Side-chain substitutions in a minibinder against an archaeal phospholipid-binding protein

A tryptophan on a β-strand was the most distinctive residue of this site, set among loops rich in proline, glycine and lysine. It belonged to the target, an archaeal phospholipid-binding protein of the PBP family. All structures and binding outcomes described here were computational predictions, and none came from an experiment.

Target sequence: MKLSSPAFDDGDPIPEKHGYDFDNVSPPLAVEDVPDDAVSLALVVDDPDAKKPAGKVWNHWTVWNVDPATGEIAEGTTPTGATEGRNSYGNSGYGGPKPPDREHTYRFHLYALDTELALDRGSTTAELQEAMAEHVLAEAELRGTFEPR

Starting binder sequence: QHPLYSKEEARRRARAAMRAMEAFVEERRRNGEDENGNGDKNPEQRALMERFMDLQDYYMRYLDQ

The 65-residue minibinder met the target with two helices and their connecting loop. Each variant was made from the current lead, initially the starting binder, and compared with it. Substitutions always refer to the binder, and because they came in pairs, their separate effects could only be inferred.

The first variant combined Arg15Tyr in helix 1 with Phe52Leu in helix 2. Arg15 had rested on target Pro53, and Phe52 on target Lys52 and Trp58. The sequence containing both was predicted to bind more loosely and was set aside. It could not be placed reliably on the target, but leucine may have covered the tryptophan less well than an aromatic ring had.

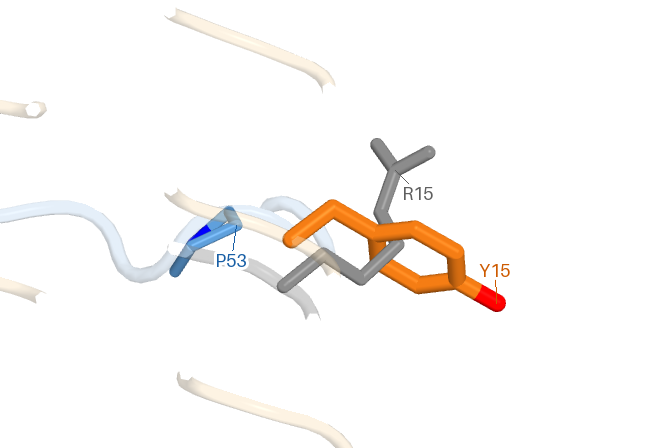
Arg15Tyr near target Pro53, laid onto the earlier pose, with the old side chain gray, the new one orange and target residues blue. Only one of the repeated predictions is pictured each time, with dashes for its possible hydrogen bonds; the discussion ignores those that don't recur across predictions.

Next came Glu26Gln in helix 1 and Gly37His in the loop. Glu26 had formed a salt bridge with target Arg86, and Gly37 a backbone-to-backbone hydrogen bond with target Ser92. In silico, the pair lowered affinity and was dropped. No dependable binding geometry emerged. Neutralizing the glutamate could have been costly, as could replacing glycine, which adopts backbone angles that other residues resist.

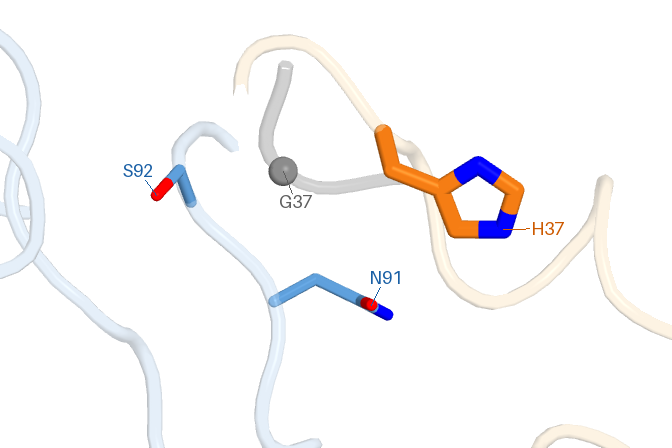
Gly37His beside target Asn91 and Ser92.

Met18Ala and Arg29Lys both lay in helix 1. Met18 had touched target Lys52, while Arg29 had sat near the like charge of target Arg86 and hydrogen-bonded to the backbone of target Arg121. When introduced into this binder, they impaired predicted binding, so the starting design remained the current lead. The model was too uncertain to supply contacts, though alanine plausibly left a gap where methionine had reached the target.

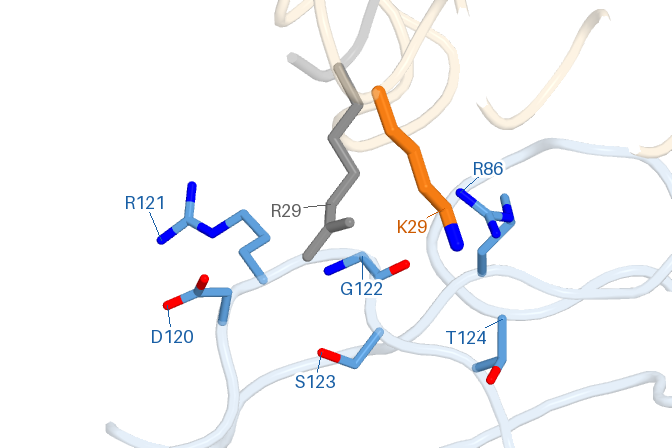
Arg29Lys laid onto the earlier pose, near target Arg86 and Asp120 through Thr124.

Glu26Trp replaced the salt-bridge partner of target Arg86, and Asp40Tyr changed a loop residue whose backbone had bonded to target Asn91. The predicted hold on the target was looser, and neither was kept. Without a trustworthy model of the complex, one could only suggest that bulky aromatics were poor replacements for acids near this polar surface.

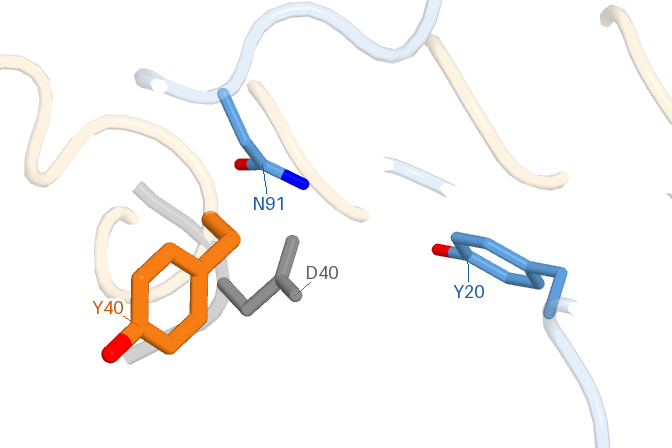
Asp40Tyr with target Tyr20 and Asn91.

Ala14Thr and Met21Val altered helix 1 residues that had only grazed target Pro53 and Ser88, respectively. The sequence containing them was predicted to bind far more tightly and became the current lead. Local contacts did not explain this, since Thr14 still only brushed the proline and Val21 had no lasting partner. Elsewhere, binder Arg15 reached target Gly55, binder Met18 settled on target Trp58, and binder Glu22 formed a salt bridge with target Lys56, while the end of helix 2 gave up some contacts. The pair may have let helix 1 seat more favorably.

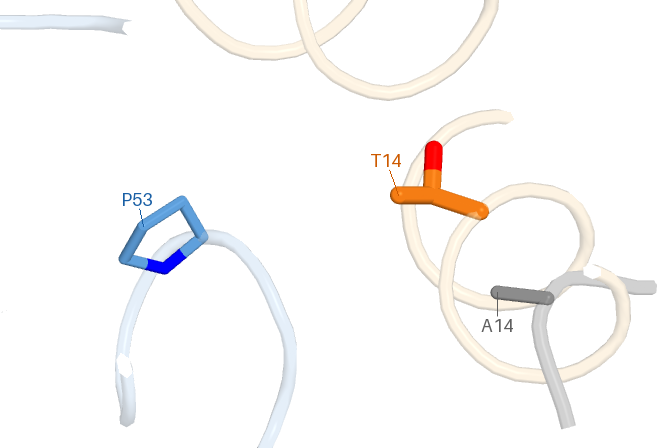
Ala14Thr next to target Pro53.

Asn36Gly changed a loop residue that had skimmed target Ser92 and Arg121, and Gln56Tyr a helix 2 residue lying against target Pro53 and Pro100. Computed affinity fell, and the current lead stood. Gly36 stayed at the margin. Tyr56 additionally reached target Ala50, but binder Met53 lost target Tyr20 and binder Met60 lost target Lys52, suggesting that the ring displaced its neighbors.

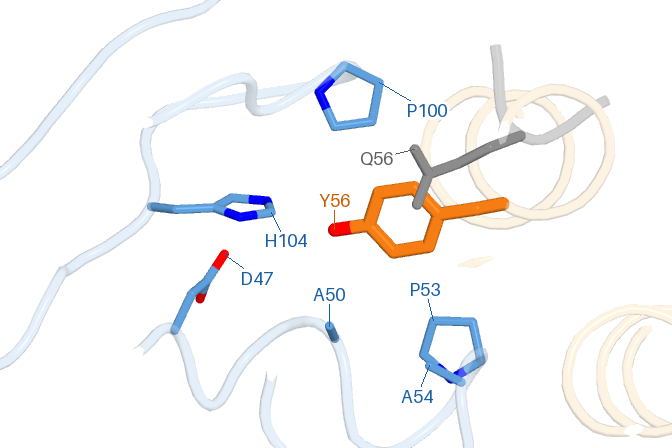
Gln56Tyr among target Ala50, Pro53, Ala54 and Pro100.

Gln56Trp put a larger ring at the same proline-facing position, together with Asp40Glu at the loop's contact with target Asn91. In this binder they greatly impaired predicted binding and were discarded. Glu40 preserved the backbone bond. Trp56 touched target Ala50, Pro53, Trp58, Pro100 and His104, while binder Met53 again lost target Tyr20. The wider contact probably reflected crowding more than a good fit.

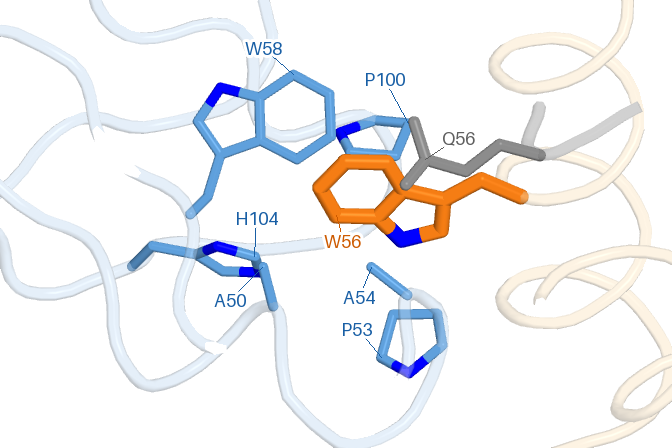
Gln56Trp with target Ala50, Pro53, Trp58, Pro100 and His104.

Met49Leu and Met60Trp replaced methionines in helix 2. Met49 had packed against target Trp58 and Tyr89, and Met60 against target Lys52, Pro53, Pro100 and Asp101. The modelled hold became far looser, so both methionines stayed. No reliable arrangement of the complex was found. Methionine is unbranched and flexible, and may have followed these surfaces in ways that branched leucine or rigid tryptophan could not.

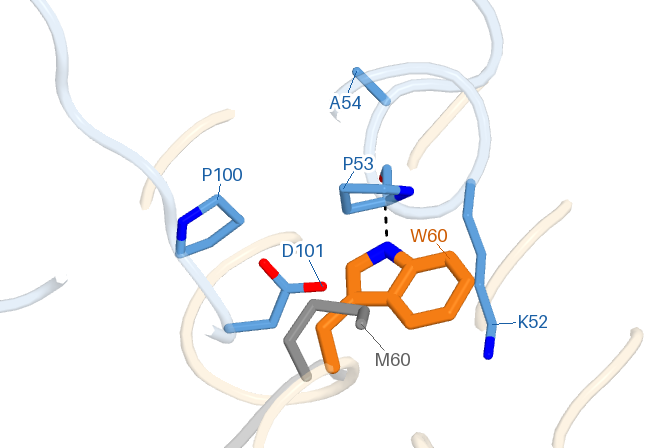
Met60Trp near target Lys52, Pro53, Pro100 and Asp101.

Asp40Glu, beside target Asn91, was then paired with Leu4Gln in the N-terminal loop, which had made no consistent target contact. This sequence was predicted to bind with about the same tightness and was not adopted. Glu40 kept the aspartate's contacts, as suited a hydrogen bond made by the backbone, though binder Asp64 lost a salt bridge with target Lys52. This tolerance pointed to Gln56Trp as the likelier cause of the earlier large drop with Asp40Glu.

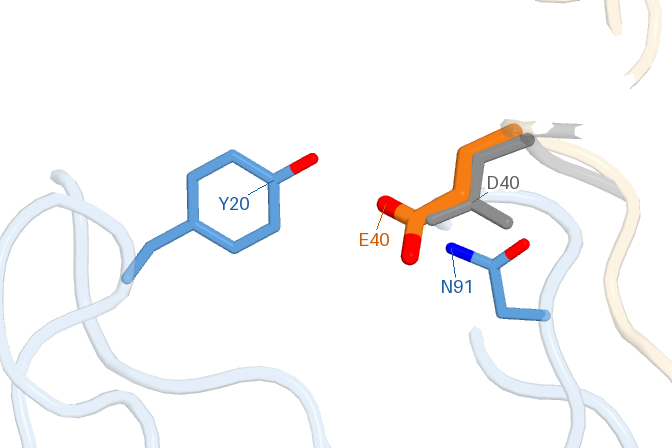
Asp40Glu beside target Tyr20 and Asn91.

Gly37Ala added a methyl group where the loop bonded to the backbone of target Ser92, and Tyr59Gln replaced a helix 2 ring lightly touching target Lys52 and Pro53. In silico, affinity fell sharply, and the pair was rejected. The binder's placement was too uncertain to interpret. Both variants lacking Gly37 had fared poorly, however, which hinted that the loop needed glycine's conformational freedom there.

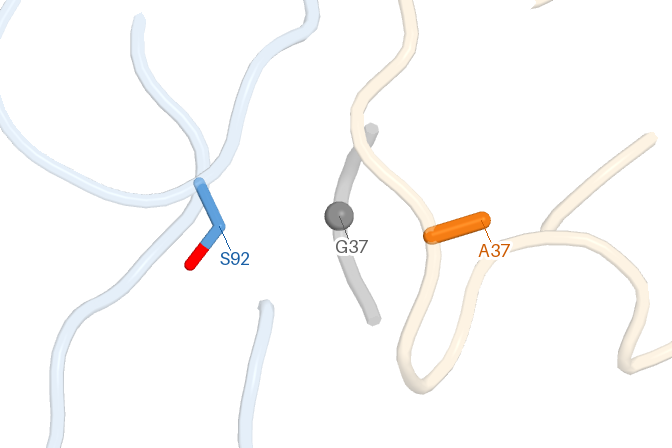
Gly37Ala opposite target Ser92.

Met18Leu changed the helix 1 residue resting on target Trp58, and Leu63Asp a residue at the end of helix 2 with no steady partner. Introduced together, they improved predicted binding and were carried into the current lead. Leu18 packed against target Ala54, Lys56 and Trp58. Asp63 formed a salt bridge with target Lys52, which parted from binder Met60 and Asp64. Snugger hydrophobic packing, a better-placed negative charge, or both could have accounted for the gain.

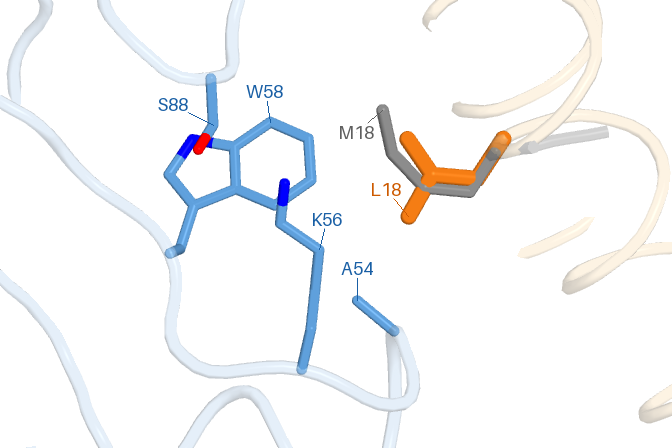
Met18Leu among target Ala54, Lys56, Trp58 and Ser88.

Asn38Glu altered a loop residue just within reach of target Asn91, while Gln56Trp again replaced the glutamine against target Pro53 and Pro100. The expected hold was far looser, and the current lead was retained. Glu38 remained peripheral. Trp56 kept both prolines, added target Ala54 and Lys98, and bonded to that lysine's backbone, but binder Phe52 lost target Ala54. Once more, a large ring here seemed to gain contacts at a neighbor's expense.

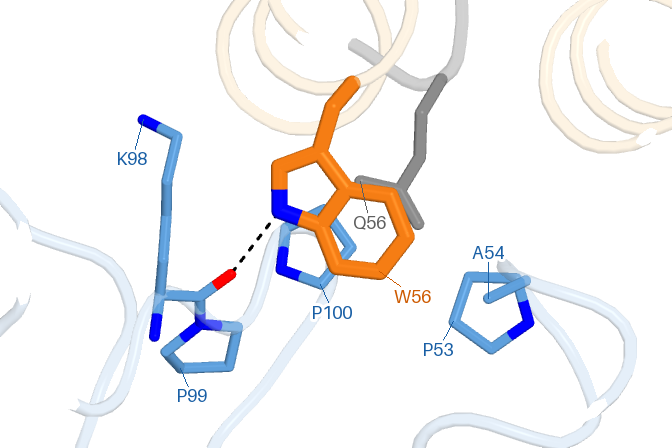
Gln56Trp with target Pro53, Ala54, Lys98 and Pro100.

Gln56Met offered the same prolines a side chain close to glutamine in size, and Gly39Ser changed a loop residue whose backbone had bonded to target Asn91. The sequence containing them was predicted to bind about as tightly and was not taken forward. Met56 lay against target Pro53, Ala54 and Pro100, suggesting that a slender chain fitted whether polar or not. The loop appeared to trade bonds: Ser39 gained one to the backbone of target Gly90, while binder Gly37 and Asp40 lost theirs.

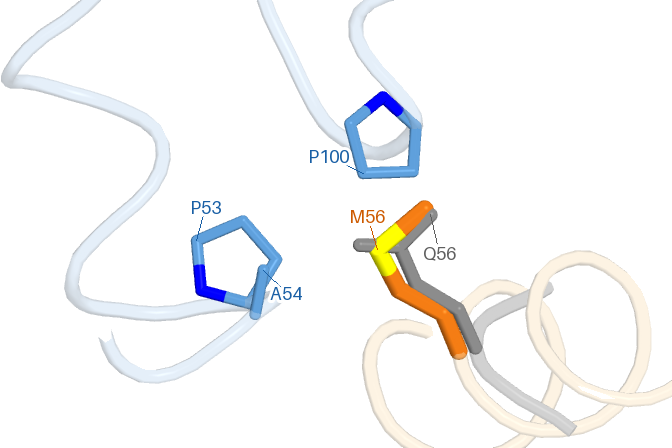
Gln56Met against target Pro53, Ala54 and Pro100.

Arg15His and Val21Phe both lay in helix 1. Arg15 had bonded to the backbone of target Lys52 and Pro53 and packed against target Ala54 and Gly55, whereas Val21 had lacked a regular contact. In silico, the pair raised affinity, and this variant became the current lead. His15 kept the packing and bonded to the backbone of target Lys52 and Gly55. Phe21 reached target Tyr89 and Gly90, while binder Gln56 gained a bond to the backbone of target Pro53 and binder Tyr59 settled against that proline. Phenylalanine probably covered unused surface, and histidine may have supplied hydrogen bonds with less positive charge beside a lysine-rich loop.

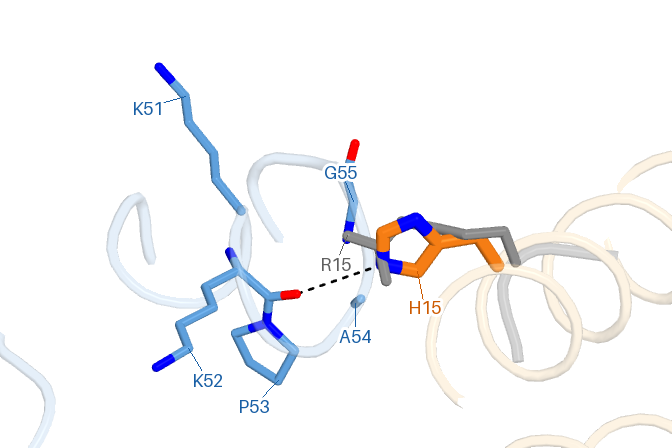
Arg15His alongside target Lys51 through Gly55.

Phe21Val took the ring away from target Tyr89 and Gly90, and Met53Gln changed a helix 2 residue that had lain on target Tyr89 and Lys98. In this binder they severely impaired predicted binding and were not kept. Val21 made no stable contact, Gln53 only grazed target Lys98, and binder Met49 lost target Trp58. Withdrawing nonpolar cover from the target's tyrosine on both helices at once was the likely cause.

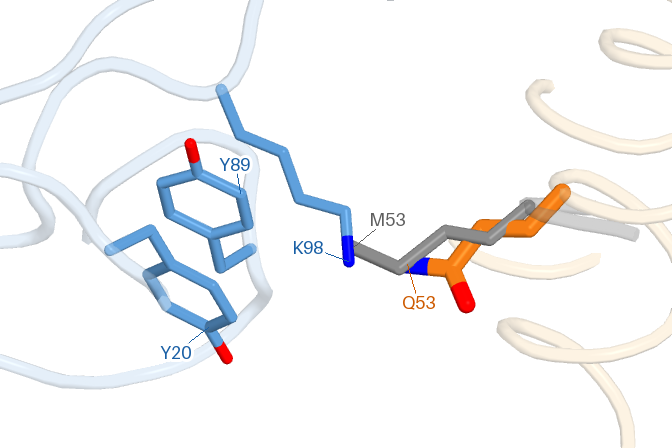
Met53Gln near target Tyr20, Tyr89 and Lys98.

Arg19Thr changed a helix 1 residue with no persistent target contact, and Gly39Leu the loop glycine bonded to target Asn91. The predicted hold loosened, leaving the current lead in place. Thr19 also found no partner. Leu39 packed against target Gly90 and Asn91 without the backbone bond, and binder Gln56 lost its bond to target Pro53. Unlike serine earlier, leucine supplied no replacement hydrogen bond, which may have mattered on this polar stretch.

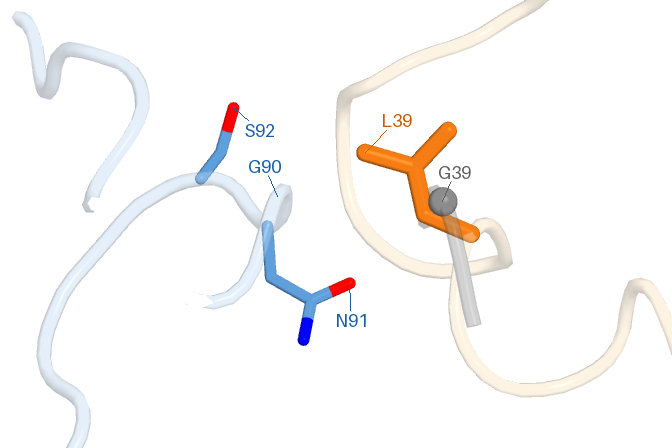
Gly39Leu beside target Gly90, Asn91 and Ser92.

Arg19Glu reversed the charge at that noncontacting position, and Met60Trp replaced the methionine lying across target Pro53, Pro100 and Asp101. The sequence containing them was predicted to bind more loosely and was set aside. Glu19 stayed clear of the target. Trp60 gained target Lys52 and a bond to the backbone of target Pro53 but lost target Pro100, and binder Tyr59 slipped off target Pro53. Both Trp60 variants were consistent with a poor fit for the ring, although an indirect cost of losing Arg19 remained possible.

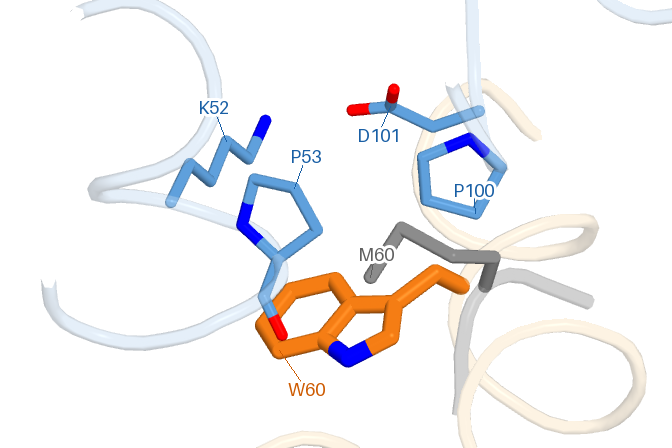
Met60Trp among target Lys52, Pro53, Pro100 and Asp101.

Leu18Tyr enlarged the residue against target Ala54, Lys56 and Trp58, and Tyr59Phe removed the hydroxyl from the ring on target Pro53. Computed affinity dropped, and neither was retained. Tyr18 bonded to the backbone of target Ser88 but lost target Ala54, Phe59 no longer held a contact, and binder Glu22 lost its salt bridge with target Lys56. Tyrosine may have been too large for position 18.

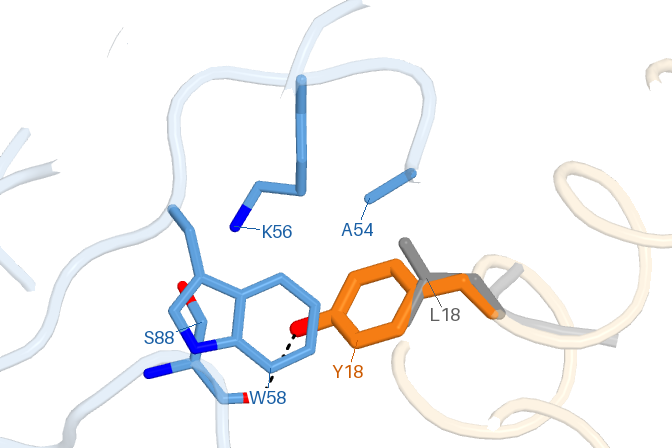
Leu18Tyr with target Ala54, Lys56, Trp58 and Ser88.

The best design overall was therefore the variant that introduced Arg15His and Val21Phe. It differed from the start by Ala14Thr, Arg15His, Met18Leu, Met21Phe and Leu63Asp, and was predicted to bind far more tightly, with a confidently modelled interface.

Final binder sequence: QHPLYSKEEARRRTHAALRAFEAFVEERRRNGEDENGNGDKNPEQRALMERFMDLQDYYMRYDDQ

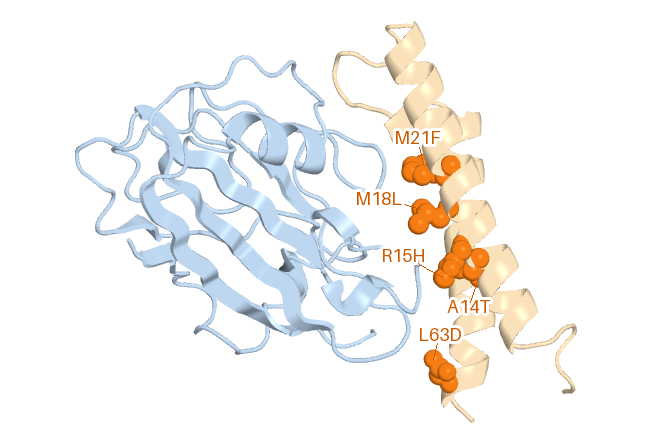
The final complex, with the target pale blue, the binder pale orange and side chains that differ from the start as orange spheres.

The predictions favored a binder that covered target Trp58 and Tyr89 with well-fitted hydrophobic side chains, here Leu18, Phe21, Met49, Phe52 and Met53. Around that core they favored binder His15 bonding to exposed target backbone, and acids at binder positions 22 and 63 facing target Lys56 and Lys52. Target Pro53 and Pro100 were best met by slender, flexible residues: glutamine or methionine at binder position 56 and methionine at 60. The binder's loop worked mainly through its backbone, doing best with glycine at 37 and a small residue at 39. With the caution owed to paired substitutions, the predictions argued against aromatic rings at binder positions 18, 56 and 60, against replacing Glu26 or Gly37, and against stripping nonpolar contact from the core.